# Mutating a helical minibinder against a UBP-type domain

The starting design is a 90-residue minibinder that rests three helices against its target, a UBP-type domain-containing protein from Bdelloidea. Every structure here is modeled, and every ranking is a prediction drawn from the modeled interface rather than a measurement.

Target, possibly one domain of the full protein: MQSNNNNAPTTTSSHSATGTNGNDEDVNLIGPFAVVPKQDCPHVENRSYTLPTSAQKIDGHQPPCEICHEITENWVCLNSSCSIIGCSRYQQRHMLQHYETSGHNICLSLSDHSFYCFKCDSYIDHQNFQQVKTQLMSE

Starting design: NLGDIESMLLQMESIMEQYEEFRKKVKDDPSPEYDKFYKKFKKLYNEFSELYNSGNDEEAIKFYKENKEKILKFLIALRRMKDKLYKKLQ

In silico complex, binder last:
Amino acid sequence: MQSNNNNAPTTTSSHSATGTNGNDEDVNLIGPFAVVPKQDCPHVENRSYTLPTSAQKIDGHQPPCEICHEITENWVCLNSSCSIIGCSRYQQRHMLQHYETSGHNICLSLSDHSFYCFKCDSYIDHQNFQQVKTQLMSE
Amino acid sequence: NLGDIESMLLQMESIMEQYEEFRKKVKDDPSPEYDKFYKKFKKLYNEFSELYNSGNDEEAIKFYKENKEKILKFLIALRRMKDKLYKKLQ
Repeated sequence: MQSNNNNAPTTTSSHSATGTNGNDEDVNLIGPFAVVPKQDCPHVENRSYTLPTSAQKIDGHQPPCEICHEITENWVCLNSSCSIIGCSRYQQRHMLQHYETSGHNICLSLSDHSFYCFKCDSYIDHQNFQQVKTQLMSE
Repeated sequence: NLGDIESMLLQMESIMEQYEEFRKKVKDDPSPEYDKFYKKFKKLYNEFSELYNSGNDEEAIKFYKENKEKILKFLIALRRMKDKLYKKLQ
């Protein structure tokens, strides 16, 4: 029942072999292509980001895309004073279109909570997102 | 809450459909690790979906609470795999 298995070891900084081998299921929680998000995105603004109210769940579901009303794989723009909800580029590409017309670089996935920068074309992470992460966990 | 479960199942279904579409179109085999992970993703989805559809709400809610963090990590991983397949199709 207790899953307090390996919070102590920080193996990424030491290159040492760990004494704890997870079985295939434990290793695959991150997947075979777990890549650390870009840590140095120059487009993250010097402010604490907050989760826009437009991104709050509606009866457990993510808000629909504002343009095509898609209900899965939506993103919210994190630019200051913006908060539009747009679908992914694999659907009707409304968040990408928003970036192309507004120049707003950074959005949050409402499906898996990844942060993405369109200008870097990369998933990103930054300490300024910590409040958003906390808000998402409290949902 | 059953709405949270329904939403998570829809997210898993959507990404599986996209992954399968892109996987079919890629000419080169990307890696045995892709198929191995996708099998695990489908197994997790099937377990969750079967509980939800069985009407055992208490068990479905328990499963969701115990596995929510794992499911989110699996969604992130499959999205990155899907992104790589999509780039090969460009």

On helix 1, binder Asp4 forms a salt bridge with target Lys57, and a row of polar side chains hydrogen-bonds to the target loops around His61 and Thr72. Helix 2 leans on target Pro32 and Phe33. On helix 3, binder Arg79 pairs with target Glu73 and Asp112, while binder Asp83 and Tyr86 meet target Tyr90.

Each trial mutates the reference, meaning the best design so far, and is compared with it. All mutations are in the binder.

## Leu10→Ser + Leu75→Gln + Lys84→Trp

What happens when two leucines turn polar and a lysine becomes tryptophan? The variant ranks far worse than the starting design.

The original side chains make only glancing contacts: Leu10 with target Ile71 and Thr72, Leu75 with target Ser111 and Asp112, and Lys84 with target Phe33. The variant cannot be placed reliably on the target. The leucines may support the binder's own packing, but the three effects cannot be separated.

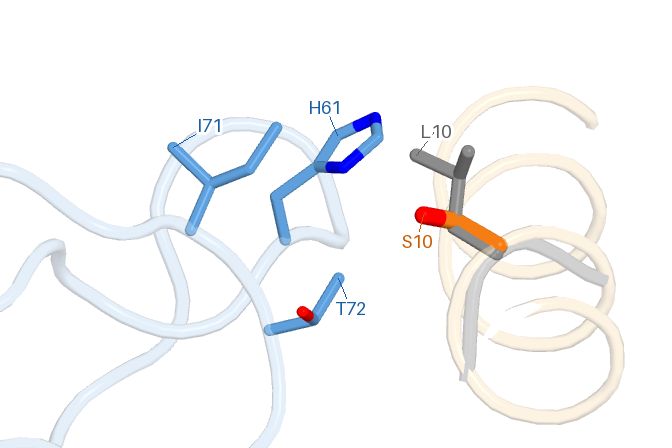
Leu10→Ser laid onto the reference pose, with the old side chain gray, the new one orange, and target His61, Ile71 and Thr72 blue. Dashes in these pictures mark polar contacts in a single prediction; the discussion ignores those that don't recur across predictions.

## Lys40→Leu + Lys73→Glu

How does the design fare with one lysine made nonpolar and another made acidic? It ranks worse.

Binder Lys40 grazes target Glu25, whereas leucine finds no lasting partner. Binder position 73 has no stable contact before or after. Losing positive charge near an acidic stretch of the target could be unfavorable, though the contacts themselves explain little.

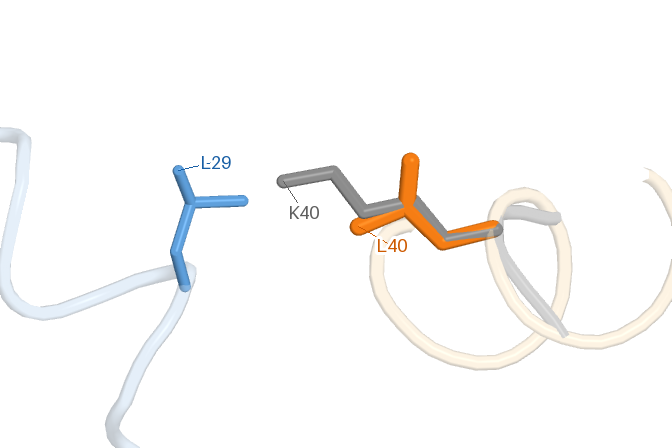
Lys40→Leu near target Leu29, with the old binder laid onto the new pose.

## Gly3→Leu

Does a side chain at position 3 help? No, the mutation ranks worse.

Gly3 sits at the fringe of target Asp59, Gly60 and His61. Leucine packs against Asp59, while binder Ser14 loses its packing on target Thr72. A nonpolar group beside a carboxylate is probably poor compensation for that loss.

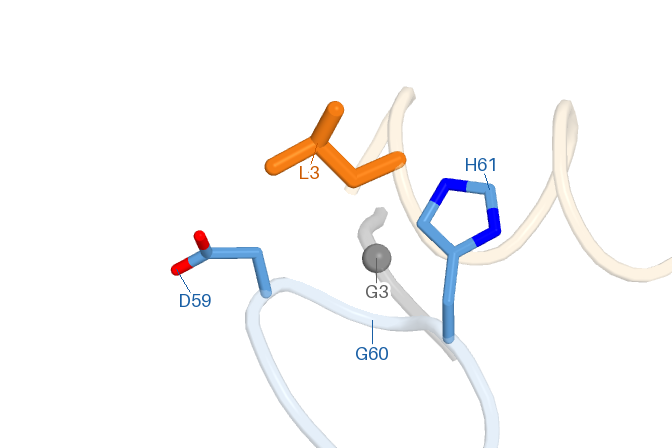
Gly3→Leu beside target Asp59, Gly60 and His61.

## Leu10→Lys

Can lysine stand in for leucine at position 10? On its own, this change ranks far worse.

Leu10 only brushes target Ile71 and Thr72, yet with lysine no dependable pose emerges. The site may be too sheltered for a charge, which needs water or a partner. The result also makes Leu10→Ser a plausible contributor to the first outcome.

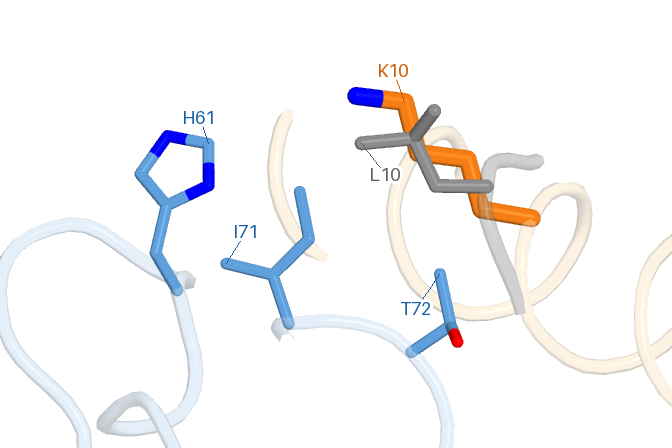
Leu10→Lys with target His61, Ile71 and Thr72.

## Asp4→Leu + Leu10→Arg + Gln18→Leu

What if helix 1 takes two new leucines and an arginine? The combination ranks far worse.

Leu4 rests on target Lys57 and Gly60 but cannot keep aspartate's salt bridge. Leu18 gives up glutamine's hydrogen bond to target Glu73 and only skims target Tyr90, while Arg10 hardly reaches target Thr72. Binder Gln11 also loses its bond to target Gln62, and binder Lys82 its salt bridge to Glu73. The lost polar pairings, the charge at position 10, or both could be responsible.

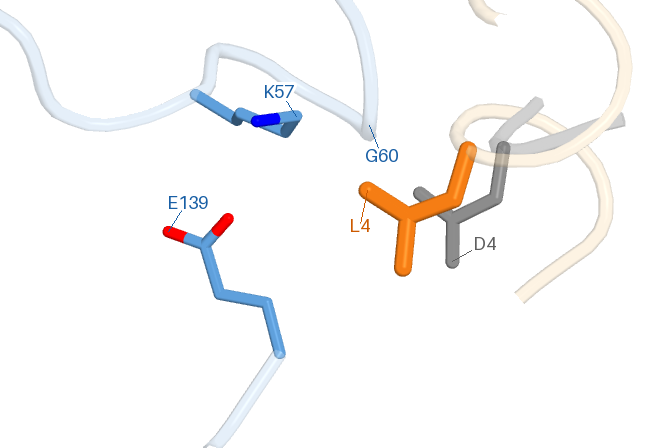
Asp4→Leu with target Lys57, Gly60 and Glu139.

## Tyr64→Lys

What does trading this tyrosine for lysine do? The design ranks far worse.

Tyr64 lightly touches target Lys57, and the variant has no trustworthy placement. Repulsion is a tempting explanation, since binder Lys68 already lies close to that target lysine, but the mutation also removes an aromatic ring.

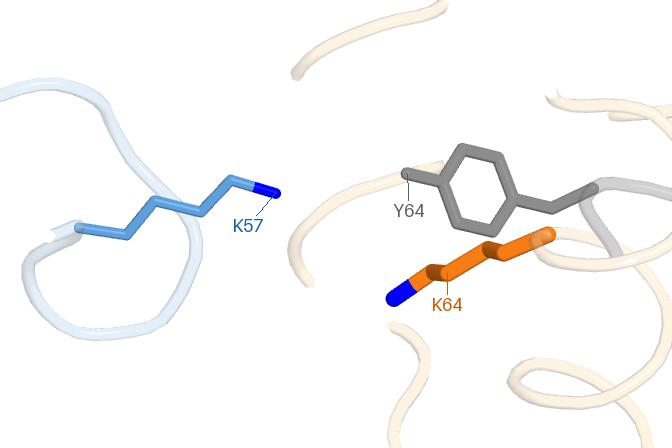
Tyr64→Lys near target Lys57, laid onto the reference pose.

## Met81→Phe

Is phenylalanine preferable to methionine at position 81? It ranks worse.

Either side chain packs against target Phe33. Binder Phe37 gains contact with target Ile30, but binder Glu33 leaves target Pro32, and binder Gln11 loses its hydrogen bond to target Gln62. The rigid ring may force adjustments that flexible methionine avoids.

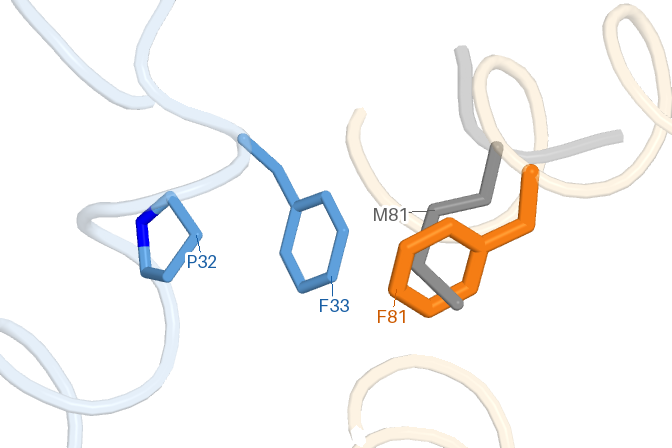
Met81→Phe next to target Pro32 and Phe33.

## Tyr64→Gln

How does neutral glutamine do at position 64? Like lysine, it ranks far worse.

Tyrosine's faint contact with target Lys57 again gives way to an uncertain pose, so repulsion cannot explain both results. Both mutations remove the ring, which suggests that its bulk or shape matters, perhaps within the binder's fold.

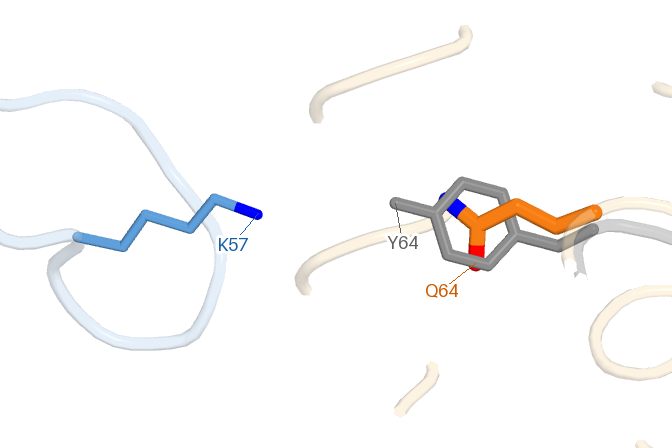
Tyr64→Gln laid onto the reference pose beside target Lys57.

## Glu66→Asp + Arg80→Asn

What comes of shortening two side chains on helix 3? The pair ranks better and becomes the reference.

Arg80 hydrogen-bonds to the backbone of target Val35 and lies against Val35 and Tyr123. Asn80 keeps the Val35 packing and bonds to the backbone of target Phe33 instead. On helix 2, binder Lys36 now meets target Leu29, and binder Lys40 forms a salt bridge with target Glu25. A compact amide may let this side settle closer. Position 66 has no steady contact in either form, but its contribution is not tested separately.

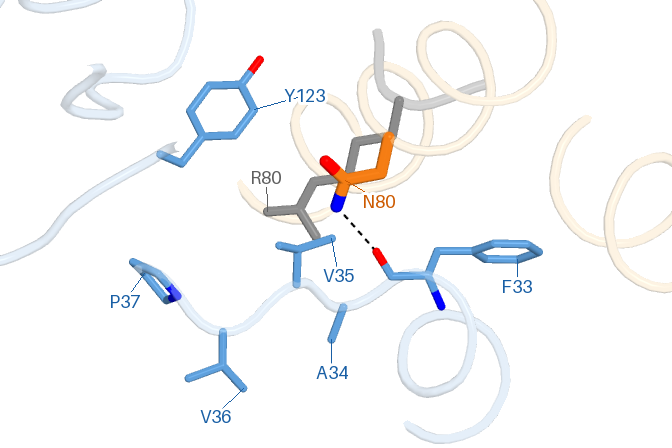
Arg80→Asn with target Phe33 through Pro37 and Tyr123.

## Lys36→Tyr

Would tyrosine serve at position 36? The variant ranks far worse than the new reference.

Lys36 lies against target Leu29, and with tyrosine the binder finds no convincing pose. Lysine offers a flexible chain and a positive tip near target Glu25 and Asp26, a combination that a stiff, neutral ring probably cannot match.

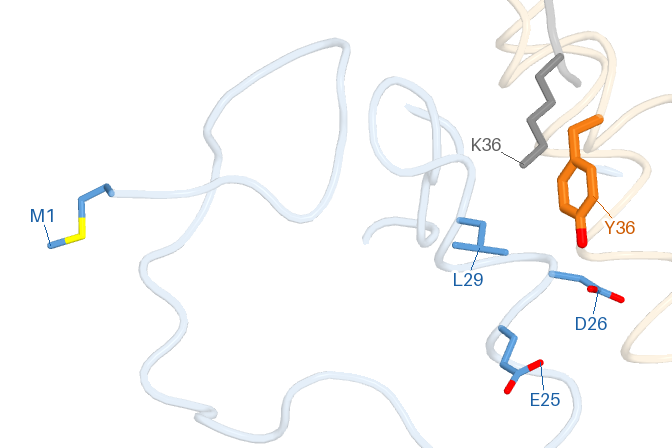
Lys36→Tyr with target Glu25, Asp26 and Leu29.

## Ser7→Val + Gln11→Arg

How do valine and arginine fare together on helix 1? They rank far worse.

In the reference, Ser7 hydrogen-bonds to the backbone of target Gly60 and touches His61, while Gln11 bonds to target Ser111. The variant's placement is too uncertain to assign contacts. Valine lacks serine's hydroxyl, and arginine is longer than glutamine and charged, so either could spoil a close polar fit.

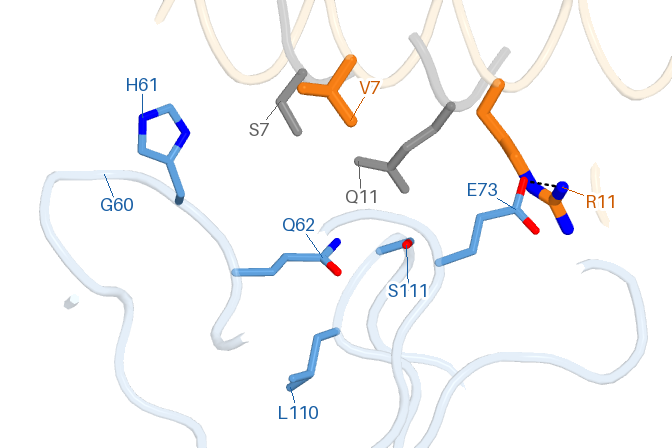
Ser7→Val and Gln11→Arg among target Gly60, His61, Gln62, Glu73 and Ser111.

## Ser7→Asn

What about asparagine at position 7? This mutation ranks better and is carried forward.

Asn7 keeps the packing against target His61 and moves the backbone hydrogen bond from target Gly60 to Gln62. Binder Gln11 gains a bond to the backbone of target Ile71, binder Ser14 gains one to target Glu73, and binder Leu72 reaches target Asp112. Binder Asp83 loses its bond to target Tyr123. The longer polar side chain appears to seat helix 1 more favorably along these loops.

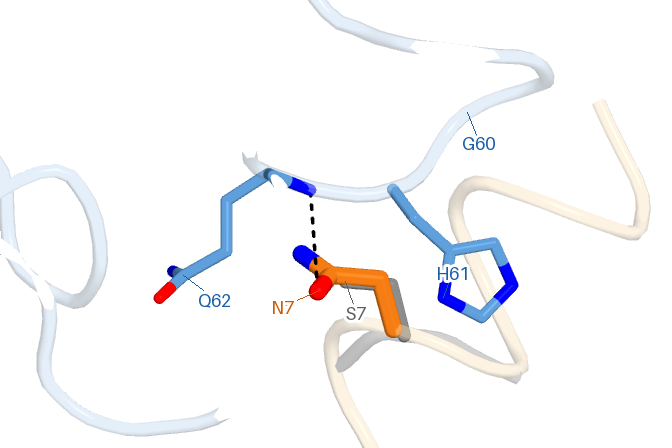
Ser7→Asn alongside target Gly60, His61 and Gln62.

## Glu6→Arg + Lys70→Arg + Tyr86→Trp

What follows from introducing two arginines and a tryptophan? The result ranks far worse.

Each original residue has a partner: Glu6 hydrogen-bonds to target His61, Lys70 forms a salt bridge with target Asp26, and Tyr86 rests on target Tyr90. No reliable pose remains after the changes. Charge reversal at position 6 or added bulk at any of the sites might be the cause.

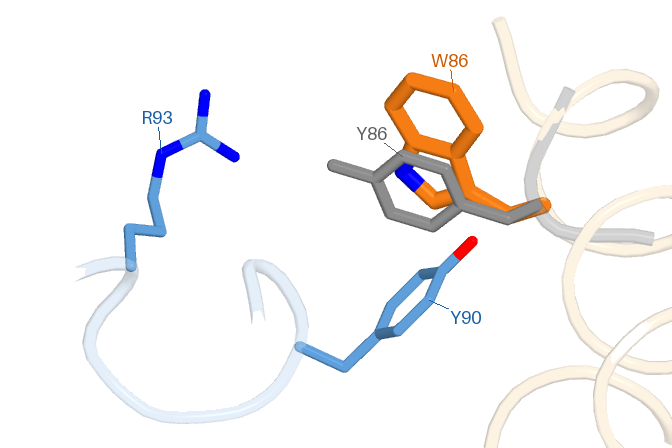
Tyr86→Trp laid onto the reference pose, with target Tyr90 and Arg93.

## Phe37→Leu + Leu72→Val + Lys82→Arg

How do three chemically conservative swaps compare with the reference? They rank far worse.

The binder adopts a different pose. Position 37 moves from target Phe33 to Leu29 and Ile30, and Val72 loses leucine's contact with target Asp112. Arg82 retains lysine's salt bridge to target Glu73 and its packing on Tyr90, adding a backbone hydrogen bond to that tyrosine. The smaller nonpolar side chains may no longer support the earlier arrangement, although no mutation is isolated.

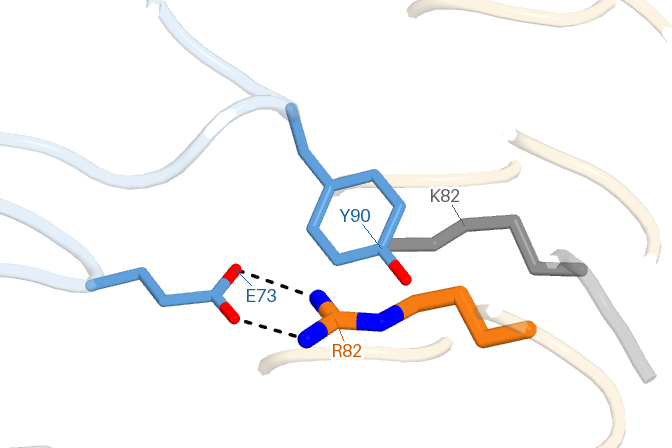
Lys82→Arg with target Glu73 and Tyr90.

## Leu75→His + Ile76→Leu + Lys82→Ala

What is the effect of placing histidine, leucine and alanine along helix 3? The design ranks better, and all three mutations enter the reference.

Where Leu75 merely brushes target Ser111 and Asp112, His75 packs against both and hydrogen-bonds to target Glu73 and Asp112. Its polar ring is a natural partner for carboxylates. Leu76 extends isoleucine's contact with Asp112 to target Val35, Ser114 and Tyr123. Binder Phe37 and Leu72 also gain packing on target Ile30 and His113, respectively.

Ala82 gives up the salt bridge to target Glu73, binder Ser14 and Gln18 lose their bonds to that residue, and binder Lys36 leaves target Leu29. The gains seem to outweigh these losses, but the credit belongs to the set.

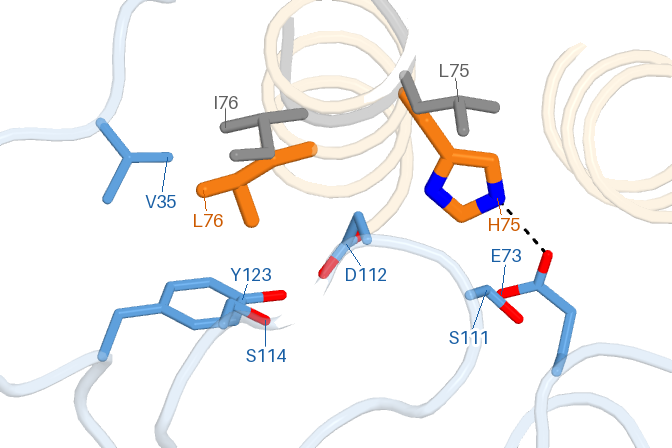
Leu75→His and Ile76→Leu with target Val35, Glu73, Ser111, Asp112, Ser114 and Tyr123.

## Phe74→Tyr

Does adding a hydroxyl to this ring matter? The variant ranks about the same, so the reference keeps phenylalanine.

Phe74 covers target Leu29 and Ile30, while tyrosine retains only Ile30. Binder Lys73 gains contact with Ile30, and binder Tyr86 loses its hydrogen bond to target Arg93. These small changes may roughly cancel.

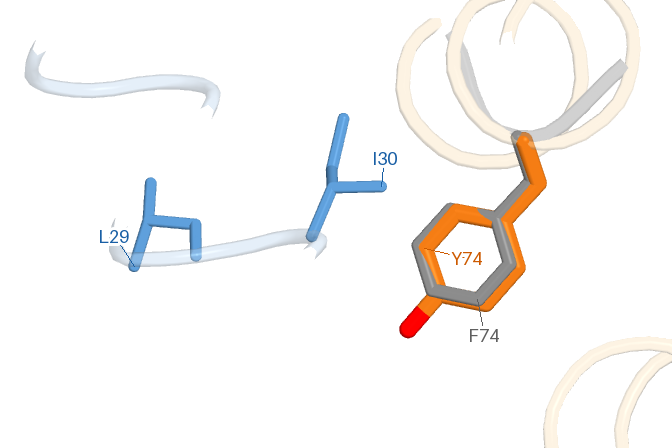
Phe74→Tyr beside target Leu29 and Ile30.

## Tyr86→Ala

What happens when tyrosine 86 is trimmed to alanine? The design ranks far worse.

Tyr86 packs against target Tyr90 and hydrogen-bonds to target Arg93, and alanine does neither. The pose shifts, with binder Gln18 and Asp83 each losing an interaction with Tyr90 and binder Glu33 leaving target Pro32. Because the previous trial loses the Arg93 bond at no clear cost, ring packing is probably the more important role.

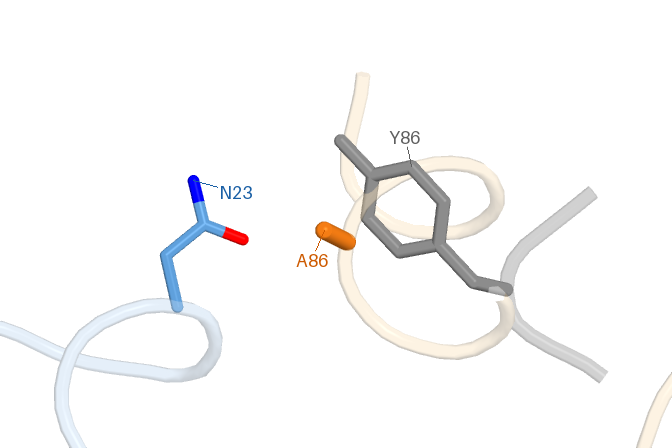
Tyr86→Ala with target Asn23, the old binder laid onto the new pose.

## Ser7→Asn + Glu66→Asp + Leu75→His + Ile76→Leu + Arg80→Asn + Lys82→Ala

The best design overall carries these six mutations. It ranks far better than the start, and its interface is predicted with confidence.

Final sequence: NLGDIENMLLQMESIMEQYEEFRKKVKDDPSPEYDKFYKKFKKLYNEFSELYNSGNDEEAIKFYKDNKEKILKFHLALRNMADKLYKKLQ

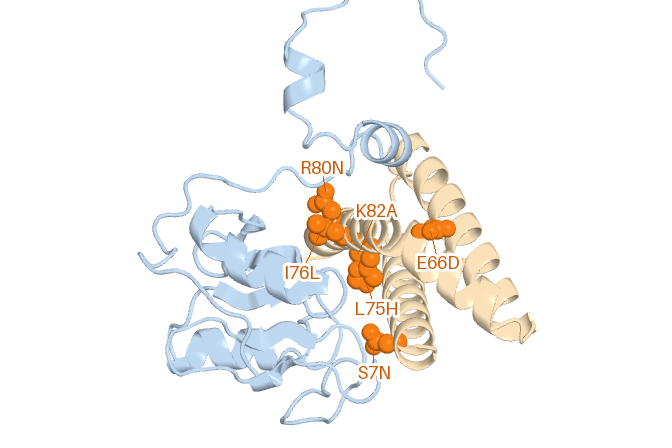
The final complex, with the target pale blue, the binder pale orange and the side chains that differ from the start as orange spheres.

## What this target wants from a binder

On helix 1, the predictions favor neutral hydrogen-bonding side chains against the target loops around Gln62 and Thr72: Asn7, Gln11 and Ser14. Beside them, binder Asp4 pairs with target Lys57.

On helix 3, the favored design meets target Glu73 and Asp112 with His75 and Arg79, the latter never mutated here. Binder Leu76 packs against target Val35 and Tyr123, and binder Asn80 bonds to the target backbone. Positions 75, 76 and 80 improve only as parts of combinations, so their individual worth is uncertain.

Around target Leu29, Ile30 and Phe33, the modeled interface uses nonpolar packing from binder Phe37, Phe74 and Met81. Tyrosine is tolerated at 74, while methionine is preferred to phenylalanine at 81. Against target Tyr90, the predictions favor keeping the ring of binder Tyr86.

The predictions disfavor a positive charge at binder position 10, loss of the ring at 64 or 86, leucine at 3 and tyrosine at 36. They also favor retaining Leu10 and Tyr64 even though both scarcely touch the target, so a light contact is no evidence that a position is free to change.